Side-chain requirements for a nanobody against a Sel1 repeat family protein

A largely helical surface that mixes aliphatic and aromatic side chains with exposed charges poses two chemical problems at once. A binder must cover the nonpolar groups closely, and it must compensate every polar group that it strips of water. The site considered here, on a Sel1 repeat family protein, is such a surface, and the binder is a nanobody of 123 residues. All structures and all judgements of binding below come from computation, with no experimental measurement behind them.

Target sequence, possibly one domain of the protein: MARFEINNAEHAGMGPQTITSDVFFQMGINHSIGRGVPADMVAAHMWFNLAAAQGNREAIRYRQEISQEMSASEIAEAQRHAREWLYRH

Starting nanobody: EVQLVESGGGLVKPGGSLRLSCAASGFTGSNRIMAWFRQAPGKEREFVSAIFPLGGTEYADSVKGRFTISRDNAKNSLYLQMNSLRAEDTAVYYCARFRKSSSSDWSDSKLYWGQGTLVTVSS

Computed backbone of the complex, before any changes:
């Protein structure tokens, strides 16, 4: 007797977002809430900027969320860090 | 003076439910990120759930589908509905609130923490 149904579930693919943008998004979340790293809104915003540049729409939403916690100078710093990251990579 | 006071912890059997509350007082301004963390005996404090100012929520993988975070801005209160509790959920649960930074210098001292409420899941 063949057993096929379990194997089909294992072939379900990931969603349409790229793995790179998902990694950037998770780094933004982790820095927003201090999960596994110290909480750091500038770092979080930087990672959401990089994820958003890859088309991650959740990163756009959470960037708005954390901007409520940030000064204009912190947001500018996060934008600068994202540009610097892109120059190096 | 700013305060966060947790309540609602207790002893519950596996499969049971509890609702934790966190009363916030002394804070001014708009909503901030608020979160639940927990610390089991002999372990480091770990993230459980967060709610963001515009309503976004995040959950640790170990609690997704079982726990629900919510906030009542009129009462300045944060809640955690915990269903389908397991022995590994036993911990002291802490409410945390982010304070708005006036600089880019972040540290754990920029979070406000409550005193904790004990949840014990045991037969």
């Amino acid at each position: 007797m063949a057993r096929f149904e379990i194997n089909n579930a294992e072939h379900a693919g990931m969603g349409p977002q790229t793995i790179t943008s998902d990694v950037f998004f998770q780094m933004g979340i982790n820095h927003s809430i201090g999960r596994g790293v110290p909480a750091d809104m500038v770092a979080a915003h930087m990672w959401f900027n990089l994820a958003a540049a890859q088309g991650n729409r959740e990163a756009i939403r959470y960037r708005q969320e954390i901007s409520q916690e940030m000064s204009a100078s912190e947001i500018a710093e996060a934008q600068r860090h994202a540009r610097e990251w892109l120059y190096r990579h | 003076e700013v305060q966060l006071v947790e309540s609602g912890g207790g002893l519950v059997k596996p499969g049971g439910s509890l609702r934790l509350s966190c009363a916030a007082s002394g804070f001014t301004g708009s909503n901030r990120i608020m979160a639940w963390f927990r610390q089991a005996p002999g372990k480091e404090r770990e993230f459980v759930s967060a709610i963001f100012p515009l309503g976004g929520t995040e959950y640790a993988d170990s609690v997704k589908g079982r726990f629900t975070i919510s906030r009542d801005n009129a009462k300045n209160s944060l809640y955690l509905q915990m269903n389908s509790l397991r022995a590994e959920d036993t911990a002291v649960y802490y409410c945390a609130r982010f304070r708005k930074s006036s600089s880019s210098d972040w540290s754990d001292s920029k979070l406000y923490w409550g005193q904790g409420t004990l949840v014990t899941v045991s037969s």

Residues are numbered sequentially along each chain, without an antibody numbering scheme. In the starting model, which serves as the first lead, the nanobody's CDR2 loop lies against target Tyr62 and Glu65 and forms hydrogen bonds to them through its backbone. CDR1 meets target Glu69, CDR3 reaches target Ala39 to Met41, and framework Phe47 rests on target Ile33 and Arg35. Every swap is made in the nanobody.

Round 1 tests E58S+K100G. Glu58, in CDR2, lies against target Ile29 and Tyr62 and hydrogen-bonds to the latter, whereas Lys100, in CDR3, has no persistent partner. Placed in the current lead, the pair shifts predicted binding sharply for the worse. The variant cannot be positioned reliably on the target. Serine may be too short to replace the glutamate, or glycine may loosen CDR3, but the two effects cannot be separated.

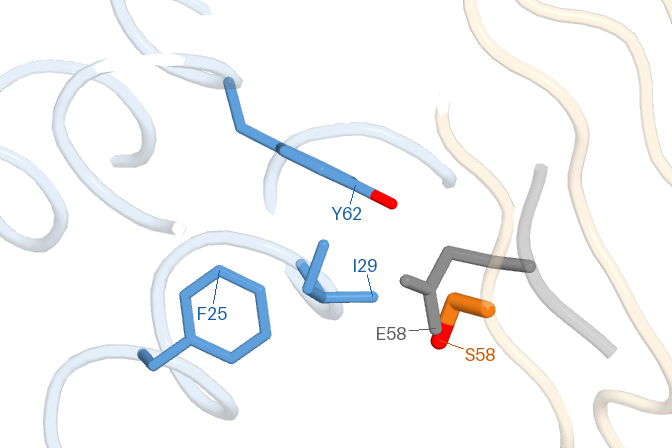
E58S beside target Phe25, Ile29 and Tyr62, with the old side chain in gray, the new one in orange and target residues in blue. Only one of the repeated predictions is pictured each time, with dashes for its possible hydrogen bonds; only those that persist from model to model count as bonds in the text.

Round 2 introduces L54F+S103R. Leu54, in CDR2, contacts target Gln64 and Glu65 and bonds to Glu65 through its backbone, while Ser103, in CDR3, only grazes target Glu74. The computed outcome is a large loss of binding. No dependable binding geometry emerges, so it is unclear which of the two larger side chains is poorly accommodated.

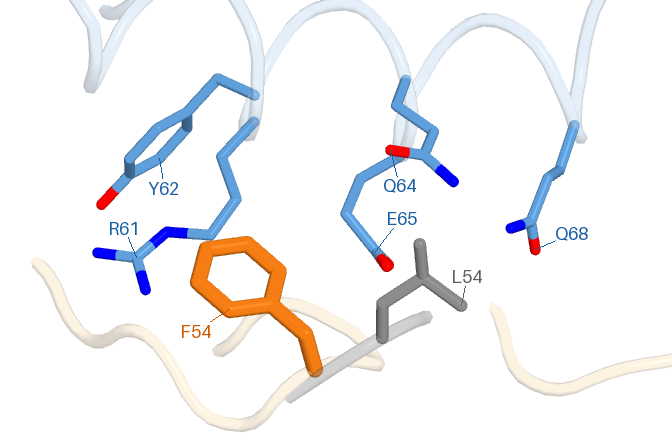
L54F with target Arg61, Tyr62, Gln64, Glu65 and Gln68.

Round 3 combines L54F+G56I, both in CDR2. Like Leu54, Gly56 makes a backbone hydrogen bond to target Glu65. Relative to the current lead, this variant reduces predicted binding. Its placement is again uncertain. Added bulk may disturb the turn around the glutamate, although neither swap is isolated here.

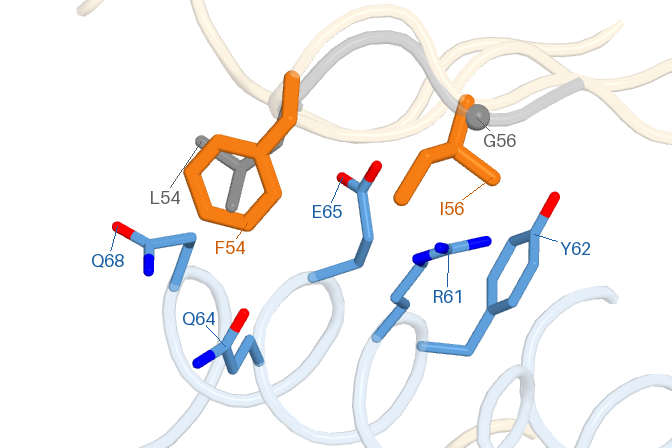
L54F+G56I laid onto the earlier design's pose, with target Arg61, Tyr62, Gln64, Glu65 and Gln68.

Round 4 makes the single swap F52P. The ring of Phe52, in CDR2, spans two helical stretches of the target, touching Ser32 and Ile33 on one and Tyr62, Glu65 and Ile66 on the other. The swap amounts to a severe downgrade in modelled binding. The model settles on no clear complex. Proline both removes the aromatic surface and constrains the backbone, and either change could plausibly undermine this central contact.

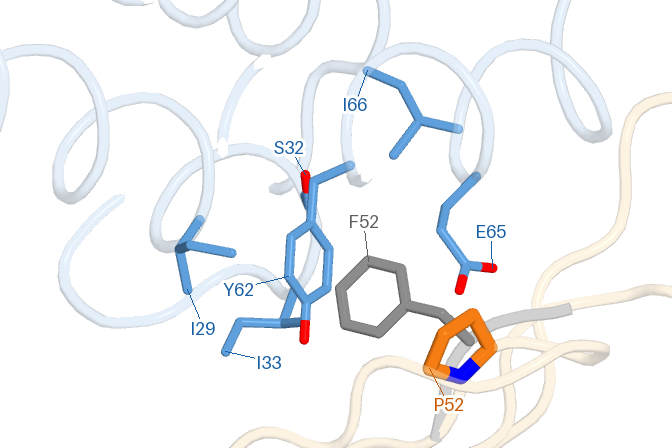
F52P superimposed on the earlier design's pose, among target Ile29, Ser32, Ile33, Tyr62, Glu65 and Ile66.

Round 5 turns to CDR3 with W106F, at a tryptophan that rests on target Asp40 and Met41. W106F is a predicted loss for binding. With no trustworthy structure for the variant, the reason is tentative: the smaller ring may cover less of the target or support the loop less well.

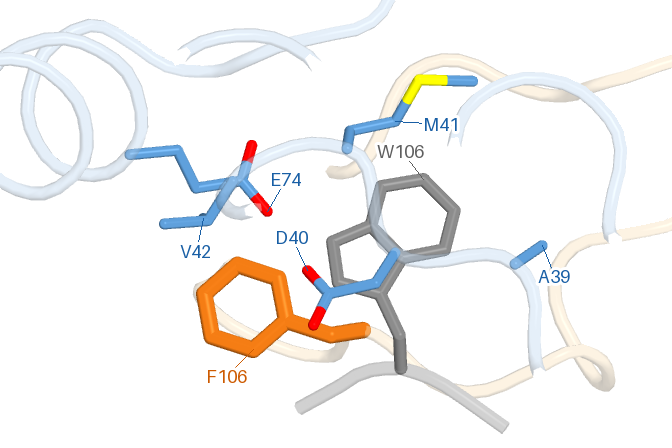
W106F near target Ala39, Asp40, Met41, Val42 and Glu74.

Round 6 tests I33L in CDR1. The nanobody's Ile33 touches target Glu69 and also bonds to it through the backbone. In the current lead, the swap shifts computed binding favorably, and it is carried forward. Leu33 retains the backbone bond and now reaches the target's Ile33. Elsewhere, nanobody Lys100 gains contact with target Glu69, and Phe98 parts from target Ser32. The two isomers have similar volume, so the benefit probably comes from shape, with leucine branching one carbon farther from the backbone.

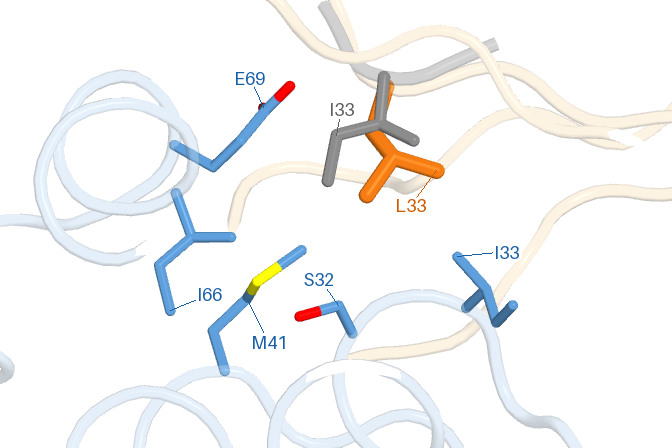
I33L with target Ser32, Ile33, Met41, Ile66 and Glu69.

Round 7 applies L33T to the leucine that now links target Ile33 and Glu69. The predicted outcome is a large loss of binding. Thr33 hydrogen-bonds to Glu69 but no longer reaches target Ile33, and Glu69 loses both its salt bridge with nanobody Arg32 and its contact with Lys100. A short polar side chain apparently gives up more than its hydrogen bond returns.

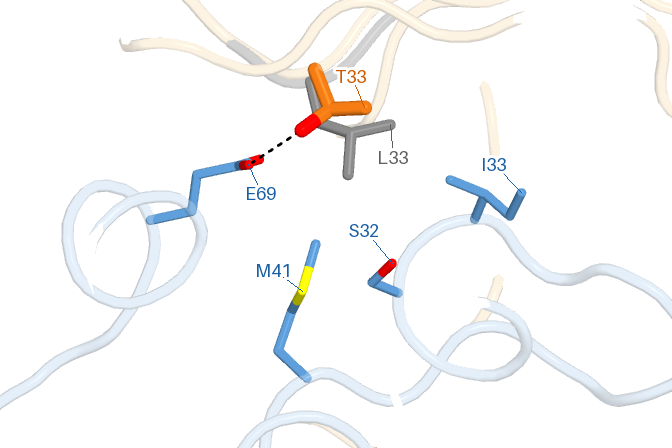
L33T with target Ser32, Ile33, Met41 and Glu69.

Round 8 examines P53L in CDR2, where Pro53 sits against target Glu65, Gln68 and Glu69. Compared with the current lead, the variant greatly reduces expected binding. Its contacts cannot be assigned with confidence. Proline may hold the loop in a shape suited to the helix, which a larger and more flexible leucine would not do.

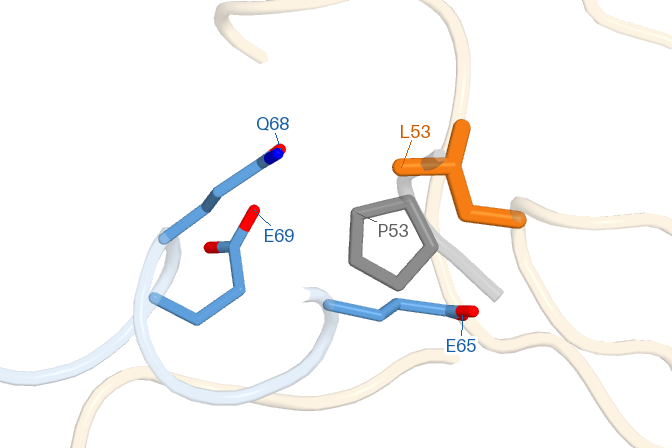
P53L beside target Glu65, Gln68 and Glu69.

Round 9 introduces G56Y at the CDR2 glycine whose backbone bonds to target Glu65. This swap can be read as a major downgrade to predicted binding. No reliable arrangement of the two proteins is found. Glycine permits backbone angles and close approaches that other residues resist, and the turn may depend on that freedom.

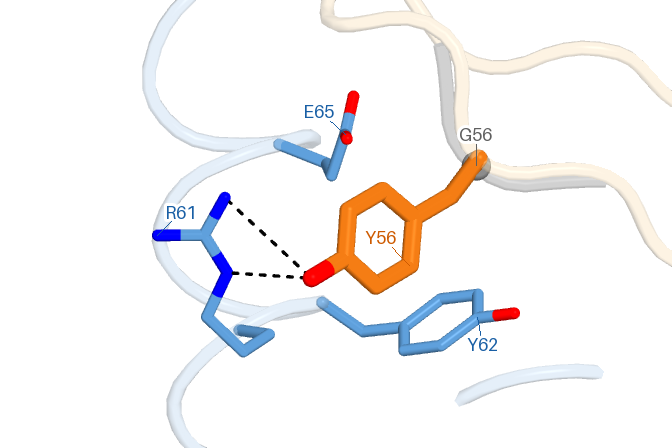
G56Y beside target Arg61, Tyr62 and Glu65.

Round 10 joins F52Y+F98R. Phe52 contacts target Ser32, Ile33, Tyr62, Glu65 and Ile66, while Phe98, in CDR3, lies on target Met41 and Glu69 in the current lead. The pair is a gain for modelled binding, and both swaps are retained alongside I33L.

Tyr52 keeps its ring against target Tyr62, Glu65 and Ile66, gives up target Ile33, and hydrogen-bonds to Ser32. Arg98 preserves the packing on Met41 and Glu69 while adding a salt bridge to Glu69 and a hydrogen bond to the Ser32 backbone. Nanobody Lys100 meanwhile leaves Glu69. Each new side chain adds polar interactions while keeping much of the old packing, which may explain the gain, but neither can be credited alone.

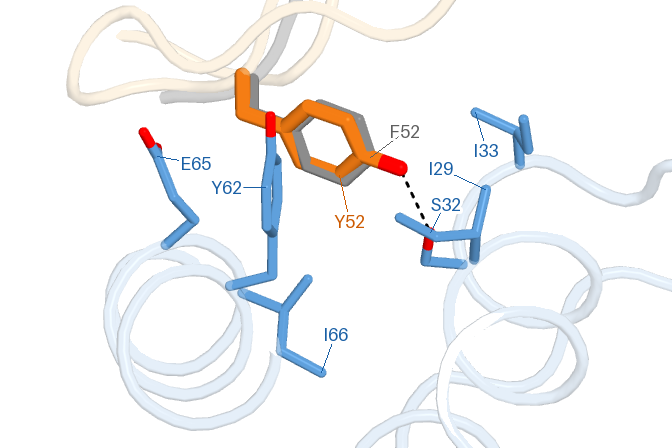
F52Y among target Ile29, Ser32, Ile33, Tyr62, Glu65 and Ile66.

Round 11 tests R32N+G55H. Arg32, in CDR1, lies along target Glu69 and forms a salt bridge with it, and Gly55, in CDR2, offers a backbone bond to target Glu65. Introduced into the current lead, the swaps move predicted binding strongly in the unfavorable direction. Asn32 still touches Glu69 and His55 keeps the backbone bond, but the nanobody shifts, bringing Pro53 against Glu65. Glu69 loses its salt bridges to both positions 32 and 98. The lost charge pairing is a likely cause, though histidine in the turn may contribute.

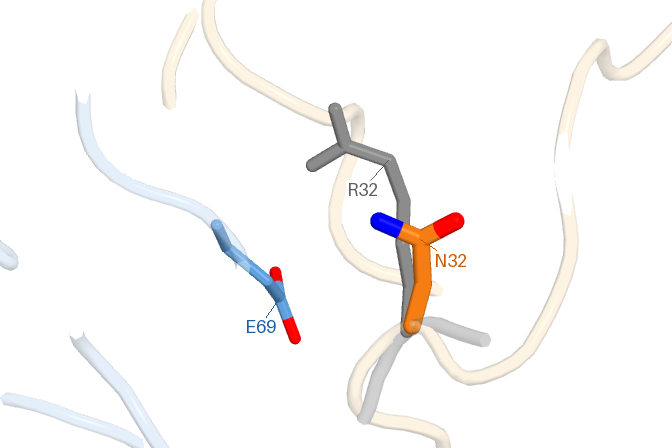
R32N beside target Glu69.

Round 12 makes the swap R98W, at the arginine that engages target Ser32, Met41 and Glu69. The result is a large computed loss of binding. Trp98 lies on target Ala39, Asp40 and Met41, and nanobody Pro53 gains contact with Glu65, but the arginine's hydrogen bond and salt bridge are gone. Additional nonpolar surface seems a poor substitute for those interactions.

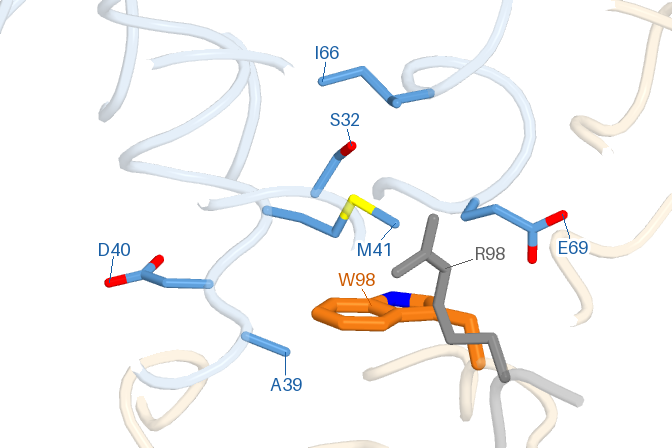
R98W with target Ser32, Ala39, Asp40, Met41, Ile66 and Glu69.

Round 13 introduces L111Y in CDR3, where Leu111 makes only marginal contact with target Ile33. Relative to the current lead, the variant improves predicted binding, and it becomes the new lead. Tyr111 hydrogen-bonds to the backbone of target Ile33. Nanobody Glu58 also gains contact with that isoleucine and a salt bridge to target Arg35. Tyrosine's length and hydroxyl probably let it reach a polar group that leucine cannot use, and the adjustment at Glu58 may add to the effect.

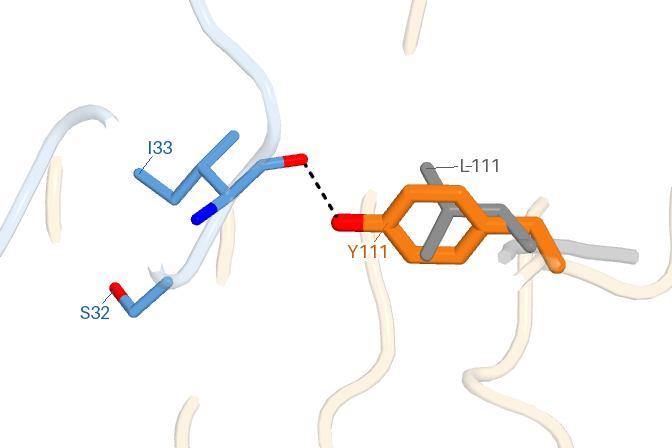
L111Y beside target Ser32 and Ile33.

Round 14 tests R32Y, replacing the CDR1 arginine paired with target Glu69. The swap represents a steep downgrade to expected binding. Tyr32 still lies against Glu69, and Tyr111 gains packing on target Ile33, but the salt bridges from positions 32 and 98 both disappear. As in round 11, a neutral residue preserves contact without charge pairing, which suggests that the charge is what matters.

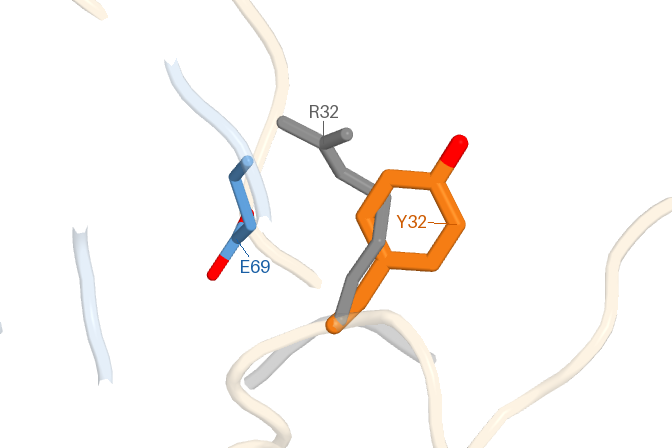
R32Y beside target Glu69.

Round 15 repeats G56Y in a lead that now carries Tyr52, Arg98 and Tyr111, with Gly56 still bonded through its backbone to target Glu65. G56Y is a loss for computed binding, though less severe than before. Tyr56 keeps the backbone bond, contacts target Arg61, Tyr62 and Glu65, and hydrogen-bonds to Arg61, while nanobody Glu58 loses its salt bridge to target Arg35. The new contacts alone would not suggest a loss, so strain in the turn and the broken bridge may outweigh them.

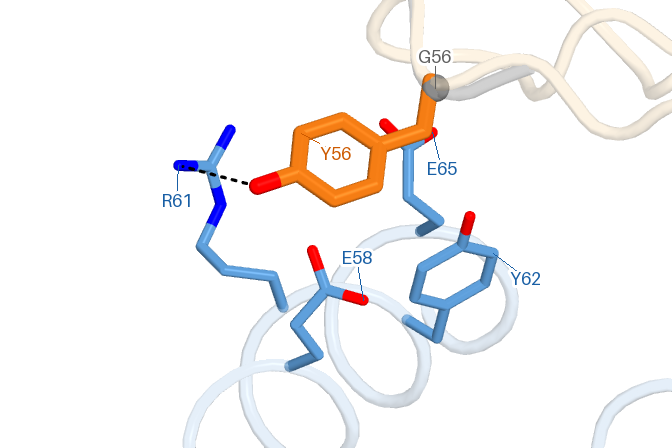
G56Y with the target's Glu58, Arg61, Tyr62 and Glu65.

Round 16 tests L54F alone. Leu54 now touches target Gln64, Glu65 and Gln68 and retains its backbone bond to Glu65. Placed in the current lead, the swap shifts modelled binding very unfavorably. Phe54 lies on target Arg61, Tyr62 and Glu65 without the backbone bond, and the nanobody moves. Its Ala50 and Tyr52 gain target Ile33 and its Pro53 gains Glu65, but Tyr52 leaves Ile66 and Arg32 leaves Glu69 entirely. The ring appears to fit only by displacing the interface, consistent with rounds 2 and 3.

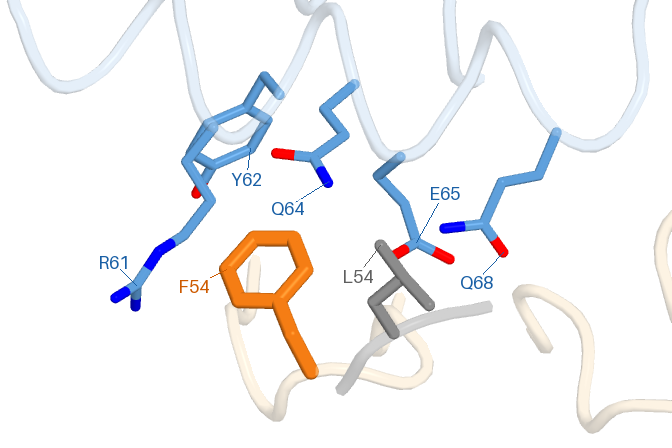
L54F among target Arg61, Tyr62, Gln64, Glu65 and Gln68.

Round 17 makes the swap N31G in CDR1, where Asn31 only brushes target Glu69. The predicted outcome is no real change in binding, and the swap is not retained. Gly31 remains equally peripheral. Nanobody Lys110 gains contact with target Ala39, while Arg32 loses its salt bridge to Glu69. The contacts do not explain why that loss is tolerated here, although the arginine's charge is still present.

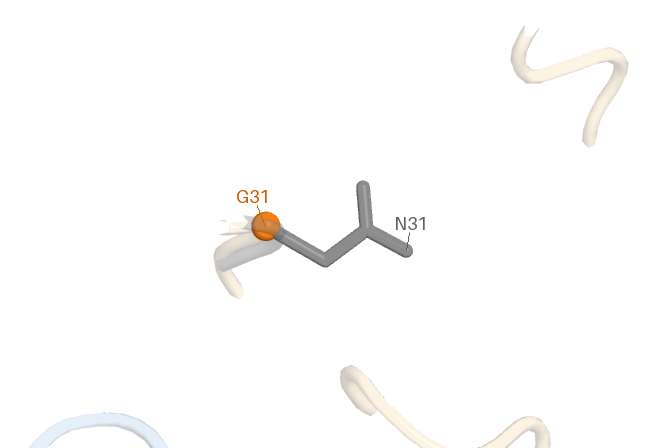
N31G, with no target residue close enough to be drawn.

The best design overall is the lead from round 13, which carries I33L+F52Y+F98R+L111Y. Its interface is modelled with confidence, and its predicted binding is far better than that of the starting nanobody.

Final nanobody: EVQLVESGGGLVKPGGSLRLSCAASGFTGSNRLMAWFRQAPGKEREFVSAIYPLGGTEYADSVKGRFTISRDNAKNSLYLQMNSLRAEDTAVYYCARRRKSSSSDWSDSKYYWGQGTLVTVSS

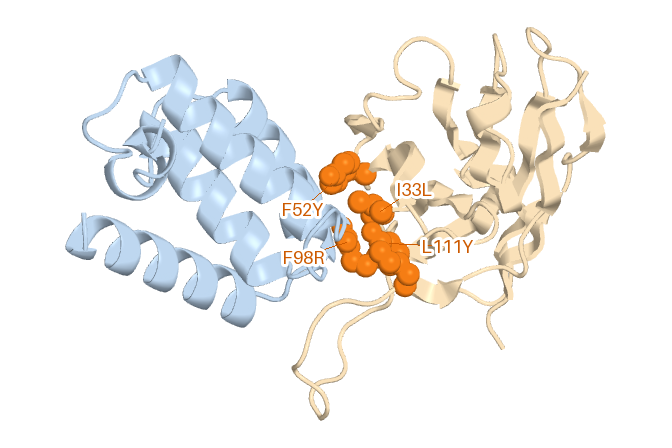
The whole final complex, with the target in pale blue, the nanobody in pale orange and the side chains that differ from the start as orange spheres.

The predictions favor a binder that treats two target glutamates differently. Glu65 is held by the backbone of nanobody residues 54 to 56, in a turn that does best with Pro53, Leu54 and Gly56; Gly55 is changed only in a pair, so its role is less certain. Glu69 is met by positive charge from Arg32 and Arg98 and by the backbone of residue 33, where leucine is preferred to isoleucine or threonine, even though its contact with target Ile33 does not persist in the final model.

Around target Ser32, Ile33 and Arg35, the predictions favor packing combined with polar bonds, supplied by nanobody Tyr52, Tyr111, Arg98 and Glu58, with Phe47 adding nonpolar cover. Tryptophan is preferred to phenylalanine at position 106 in the starting design, although it is not among the final contacts. The changes to avoid, according to the models, are added bulk in the CDR2 turn, proline at position 52, and neutral replacements for either arginine, even when the replacement makes contacts of its own.